A tyrosine on a strand of the target, a bacterial methyltransferase type 12 domain-containing protein, meets both the first strand and the second helix of an 87-residue minibinder.

Target sequence: MKSSLELKEMYGKKYVDNYENHSPIRLERLVSYFSLNNTHVAVDFACGNGMLMEYVAPQVKEYIGVDFSEFFIDSANNRKNRLGIANAKFVHSEIENFCQTHKKIFDVGFAMDFSGHVYDKEWVKILNNIRASLKVNGKLYLHRRLVFGLTNLGYYRITIH

Starting binder: MLETFEYFINGRTFRLIARLNDDGTIEIRVEAPADSKEARAVVRELERRNGEVDYADDDNRFVLRIKSRDGDLLELGEQLFEVLARV

Modelled complex:
Amino acid sequence: MKSSLELKEMYGKKYVDNYENHSPIRLERLVSYFSLNNTHVAVDFACGNGMLMEYVAPQVKEYIGVDFSEFFIDSANNRKNRLGIANAKFVHSEIENFCQTHKKIFDVGFAMDFSGHVYDKEWVKILNNIRASLKVNGKLYLHRRLVFGLTNLGYYRITIH
Amino acid sequence: MLETFEYFINGRTFRLIARLNDDGTIEIRVEAPADSKEARAVVRELERRNGEVDYADDDNRFVLRIKSRDGDLLELGEQLFEVLARV
Repeated sequence: MKSSLELKEMYGKKYVDNYENHSPIRLERLVSYFSLNNTHVAVDFACGNGMLMEYVAPQVKEYIGVDFSEFFIDSANNRKNRLGIANAKFVHSEIENFCQTHKKIFDVGFAMDFSGHVYDKEWVKILNNIRASLKVNGKLYLHRRLVFGLTNLGYYRITIH
Repeated sequence: MLETFEYFINGRTFRLIARLNDDGTIEIRVEAPADSKEARAVVRELERRNGEVDYADDDNRFVLRIKSRDGDLLELGEQLFEVLARV
């Protein structure tokens, strides 16, 4: 069972630098399923190096990425600057802390690569904080890597009523 | 609390609507034929959790009620995702 501290240690500078060299192709496959428009305020939880920003920010009013790794946030800001994306910002924060000050704000949330590294009880707690940050009728897009080598074609969407 | 879960797994789509009632029970409506592999898998999981299964009306939906001391729709949504992924 991995704790929050163990997860933070896993995502140190060396891991982040290596991650830049391996683009996950599955985000490109999933983009066509997103329901986005230019009035949305979108949040990307555990945003990593900001790869999802490239697909989401052009379609929304504002994109906000959140990650507890300062190294991922630095990498994401470099990507933002290199690509000239003006409507994105990145926040170095734990998800729970971020959500405590952002209640019912977001139209669309993403947690696309986070759940594979979090144990069930900690993940449910994080999900409840994320839920509280979404507006009524807000949508949360989740991808979860399935155990025993199942494909990454499994994802789901939660609509908050 | 009321939430819609839409699962996309291996090219299949499965939808359910979950409501957390004030008394702590969770009511789940499944949008699939009751005899489908997906619906049967959901029923088995909810019965494992000591849920009651009521077969609702003529629209191929059914209602399941479980008593849960945890009362968490998101936890249930995650568990059903794993169940459906194995169908």

That tyrosine is Y156. All mutations are in the binder, and residues numbered above 87 belong to the target. Every structure and binding effect here is computed rather than measured. Each candidate is compared with the parent sequence, the best design up to that point.

## Positions 4 and 75

Problem: On the strand, T4 hydrogen-bonds to T159 and H161; on the helix, E75 touches V124. In which direction does T4->S/E75->R push binding?

Solution: Nowhere; predicted binding stays put, and the parent sequence stands. Both new residues keep those contacts, though F81 loses L146. Serine retains a hydroxyl, and touching V124 probably needs no particular charge.

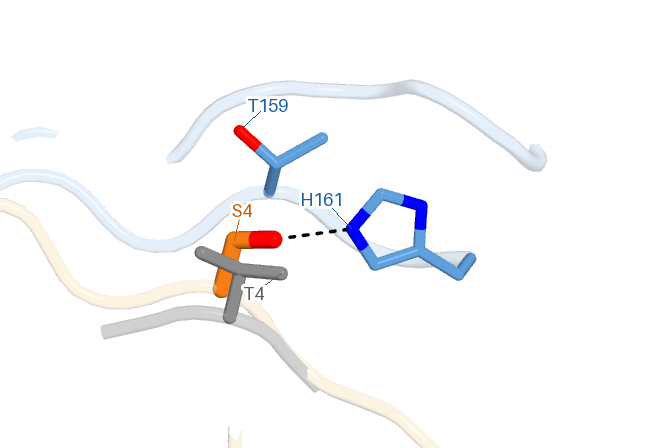
T4->S beside target T159 and H161, with the old side chain gray, the new one orange and target residues blue. These views use one predicted model apiece and draw its polar contacts as dashes; the text goes by what most predictions agree on, which may be fewer bonds.

## Position 6

Problem: Strand residue E6 pairs backbones with R157 and forms a salt bridge to it. Does the binder attach better after E6->M?

Solution: No, it is predicted to attach far less well. No reliable bound arrangement emerges. Uncharged methionine cannot form the salt bridge, a likely cause.

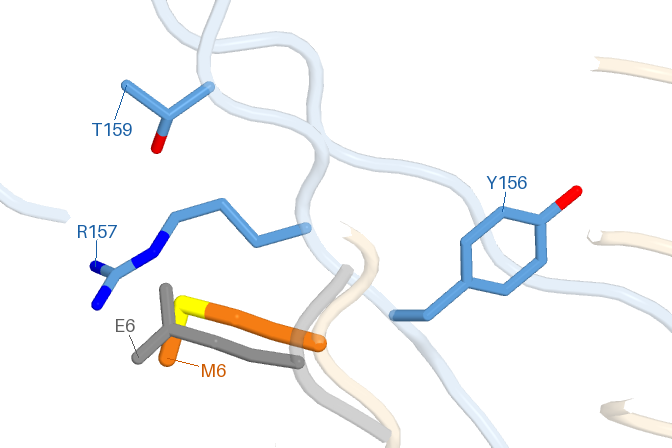
E6->M, laid onto the earlier design's pose, near target Y156, R157 and T159.

## Positions 7 and 78

Problem: Strand residue Y7 rests against Y156. Helix residue E78 hydrogen-bonds to W123 and Y156 and pairs with positively charged R144. Should Y7->V/E78->I go into affinity maturation?

Solution: No; it is predicted to undermine binding. The binder's placement becomes uncertain. Losing the aromatic ring, the carboxylate or both could be responsible.

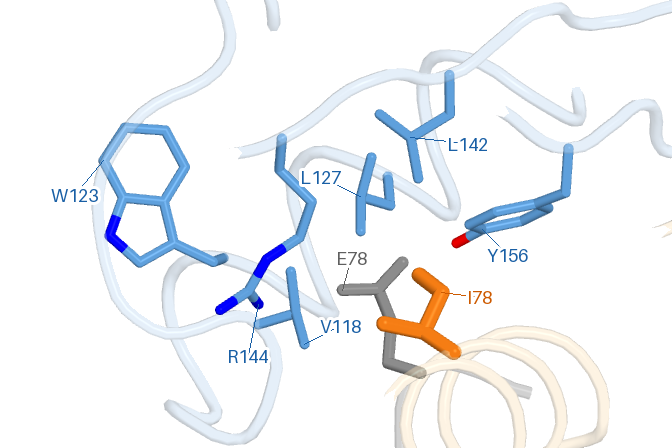
E78->I among target W123, L127, R144 and Y156.

## Positions 75 and 78

Problem: On the helix, E75 touches V124, while E78 bonds to W123, R144 and Y156. In which direction does E75->V/E78->D push binding?

Solution: Sharply upward in the prediction, making this the parent sequence. V75 still touches V124 and D78 keeps all those polar partners, although F81 loses L146. Valine may better suit its nonpolar neighbour, and the shorter acid may hold its bonds with less flexibility, but neither mutation can be credited alone.

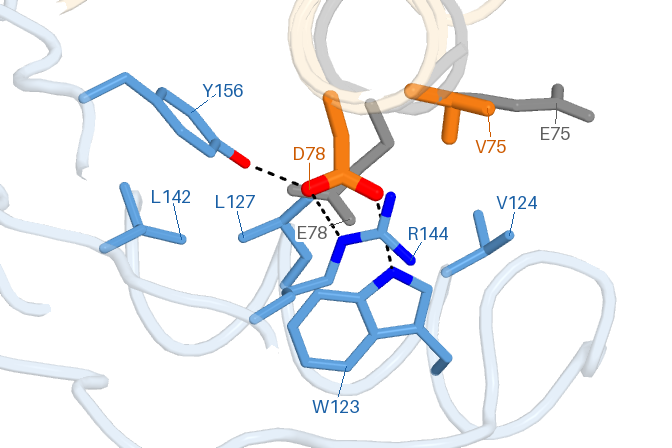
E75->V/E78->D with target W123, V124, R144 and Y156.

## Position 5

Problem: Strand residue F5 lies against Y156 and I158. Does the binder attach better after F5->V?

Solution: No, modelled attachment is far weaker. V5 reaches only Y156, and contacts from M1 to R131, D72 to N128 and V75 to V124 disappear. Valine seems too small to span this hydrophobic patch.

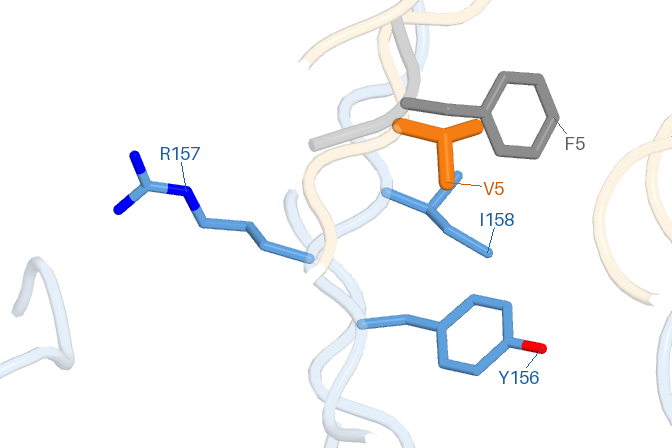
F5->V beside target Y156, R157 and I158.

## Positions 5 and 81

Problem: F5 covers Y156 and I158, while helix residue F81 lies along G154, Y155 and Y156. Should F5->Q/F81->Q be carried forward?

Solution: No; it is expected to undermine binding severely. The complex cannot be modelled with confidence. Flexible, polar glutamines probably substitute poorly for flat hydrophobic rings, though each mutation's share is unknown.

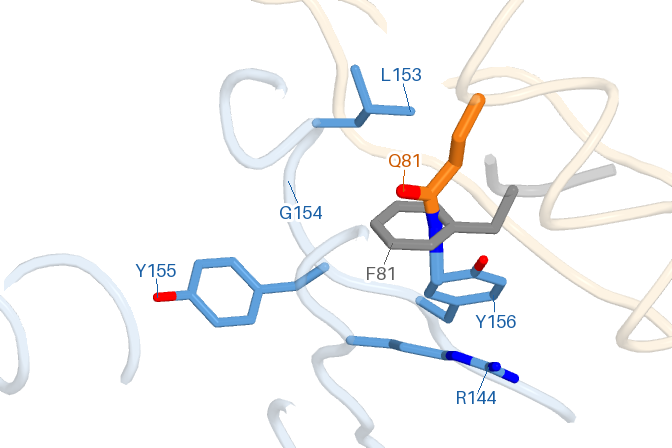
F81->Q near target R144, G154, Y155 and Y156.

## Positions 3 and 78

Problem: Strand residue E3 forms a salt bridge with R131 and touches I158 and I160. D78 links W123, R144 and Y156. Which way does E3->Q/D78->Y push binding?

Solution: Downward, by prediction. Q3 keeps only I158. Y78 still touches Y156 but now hydrogen-bonds to the backbone of S115 and G116, which apparently cannot make up for the lost salt bridges.

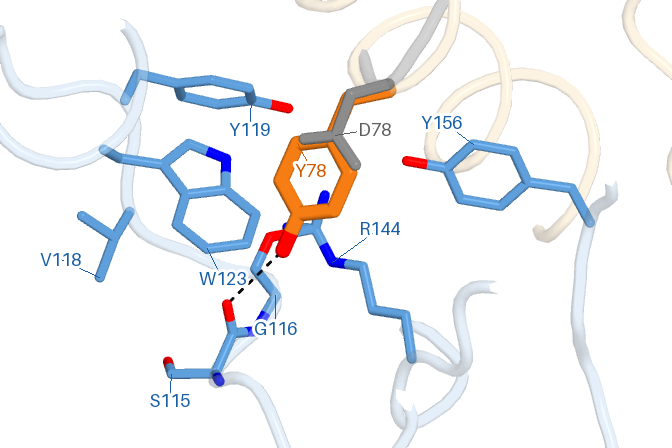
D78->Y among target S115, G116, W123, R144 and Y156.

## Positions 2 and 5

Problem: On the strand, L2 pairs backbones with H161, and F5 contacts Y156 and I158. Does L2->N/F5->V help the binder attach?

Solution: No, it is predicted to attach less well. N2 preserves the pairing, while V5 again misses I158. Helix contacts rearrange, with V75 trading V124 for Y119. F5->V is the likelier cause, given its effect alone.

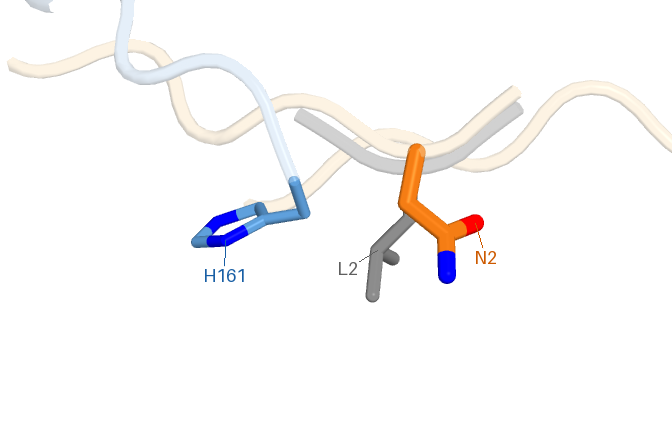
L2->N beside target H161.

## Position 81

Problem: The ring of helix residue F81 meets G154, Y155 and Y156. Should F81->Y go into affinity maturation?

Solution: Yes; it boosts predicted binding and joins the parent sequence. Y81 keeps those neighbours, adds R144 and L146, and hydrogen-bonds to the G154 backbone. D78 gains a backbone hydrogen bond with R144. The added hydroxyl plausibly anchors the ring without sacrificing its hydrophobic surface.

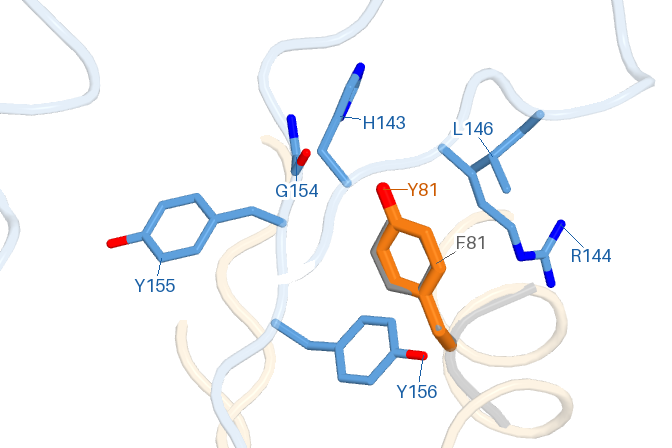
F81->Y among target R144, L146, G154, Y155 and Y156.

## Positions 5 and 8

Problem: F5 touches Y156 and I158. Farther along the strand, F8 pairs backbones with Y155 and leans on R157. In which direction does F5->H/F8->W push binding?

Solution: Steeply downward, as computed. H5 loses Y156, and W8 keeps Y155 but exchanges R157 for the target's Y33. D78 also loses its backbone bond with R144. A more polar ring at 5 or a bulkier one at 8 may unsettle the fit.

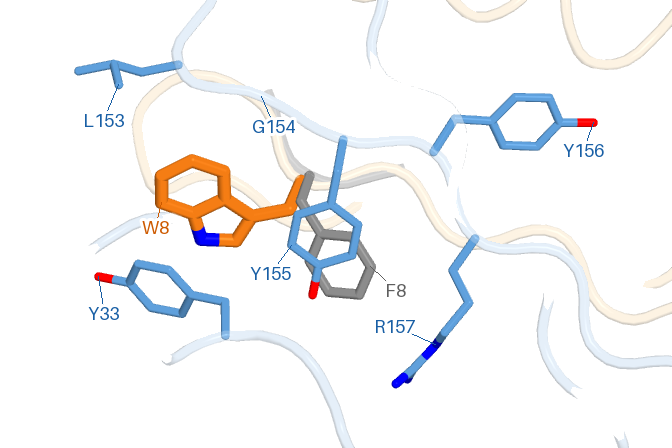
F8->W near target Y33, Y155 and R157.

## Positions 6 and 72

Problem: E6 forms a salt bridge with R157, and loop residue D72 touches V124 and hydrogen-bonds to N128. Does the binder attach better after E6->K/D72->N?

Solution: No, predicted attachment is much weaker. K6 keeps the backbone pairing but puts a positive charge beside R157, while N72 loses N128 and only grazes V124. Repulsion probably contributes, consistent with the earlier cost of removing the acid at 6.

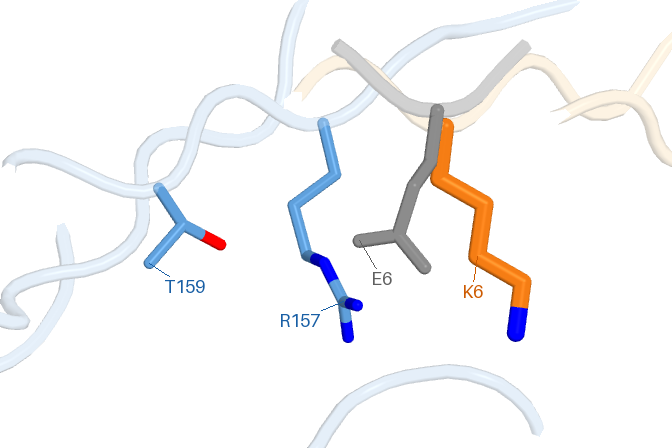
E6->K beside target R157 and T159.

## Position 3

Problem: E3 pairs its charge with R131 and rests against I158 and I160. Should E3->D go into affinity maturation?

Solution: Optional; predicted binding seems unaffected, and the parent sequence keeps E3. D3 loses I160 but retains I158 and the salt bridge, suggesting that charge matters more here than length.

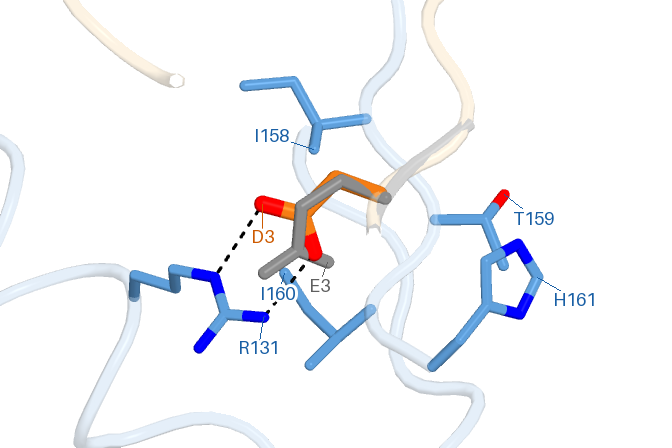
E3->D near target R131, I158 and I160.

## Positions 1 and 3

Problem: At the strand's start, M1 lies against R131, the salt-bridge partner of E3. Which way does M1->V/E3->Q push binding?

Solution: Downward in the model. V1 makes no lasting target contact, and Q3 offers R131 a hydrogen bond in place of the salt bridge. Either change could loosen the hold on this arginine.

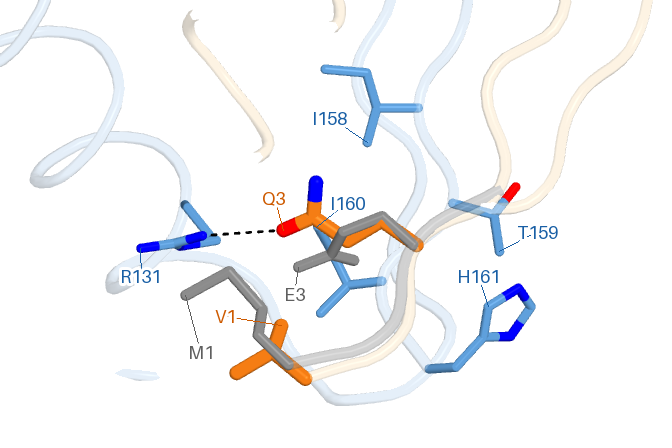
M1->V/E3->Q with target R131, I158 and I160.

## Positions 78 and 82

Problem: Helix residues D78 and E82 both form salt bridges with R144; D78 also bonds to W123 and Y156, and E82 touches L146. Does D78->V/E82->Y improve attachment?

Solution: No, the binder is expected to attach far less well. V78 merely touches Y156, while Y82 lies against R144 and hydrogen-bonds to it. Leaving that arginine without either acid is a likely reason.

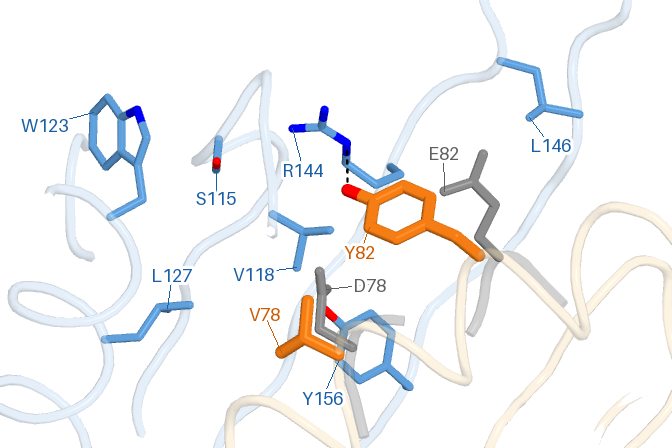
D78->V/E82->Y among target W123, R144, L146 and Y156.

## Position 1

Problem: M1 rests against R131. Should M1->L be carried forward?

Solution: No; it lowers predicted binding. L1 only brushes R131, and D78 sits less snugly against R144. Branched leucine, like valine before it, may lack methionine's reach.

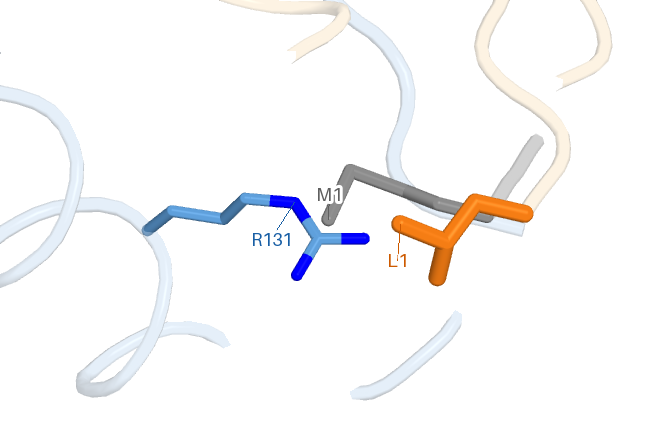
M1->L beside target R131.

## Positions 3 and 74

Problem: E3 engages R131, I158 and I160, while helix residue L74 nestles among L127, N128, R131 and I158. In which direction does E3->D/L74->M push binding?

Solution: Upward, by prediction, and both mutations are kept. D3 and M74 retain the same partners, and D78 gains L127. Since E3->D alone changes little, flexible methionine probably supplies the gain, perhaps together with D3, though the contacts do not clearly explain it.

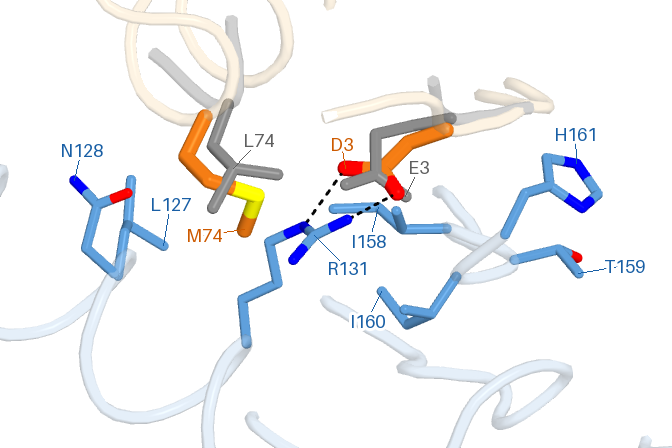
E3->D/L74->M with target L127, N128, R131, I158 and I160.

## What the target wants

That last candidate is the best overall. It carries E3->D/L74->M/E75->V/E78->D/F81->Y, has a confidently modelled interface and is predicted to bind far better than the starting binder.

Final binder: MLDTFEYFINGRTFRLIARLNDDGTIEIRVEAPADSKEARAVVRELERRNGEVDYADDDNRFVLRIKSRDGDLMVLGDQLYEVLARV

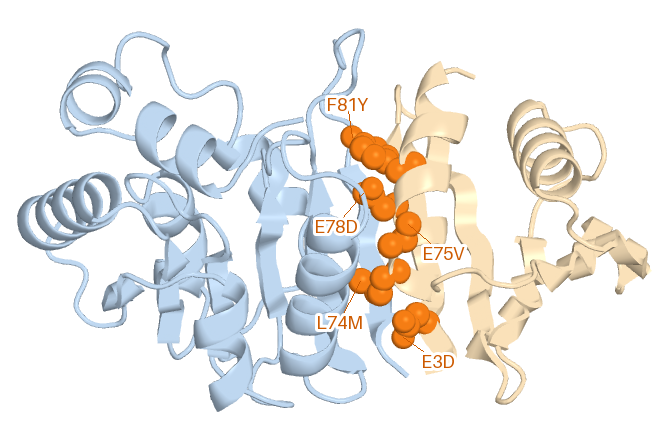
The whole final complex, with the target pale blue, the binder pale orange and side chains that differ from the start as orange spheres.

The predictions favor a binder strand that pairs backbones with the target from Y155 to H161. Along it, they favor methionine at 1 and either acid at 3 for R131, phenylalanine at 5 across Y156 and I158, and glutamate at 6 opposite R157.

On the helix, they favor tyrosine at 81, bonded to the G154 backbone. Paired mutations also point to methionine at 74, valine at 75, aspartate at 78 linking W123, R144 and Y156, and an acid at 82. They argue against neutralizing or reversing the acids that face the target's arginines, putting a branched residue at 1, or replacing the ring at 5 with something smaller or more polar.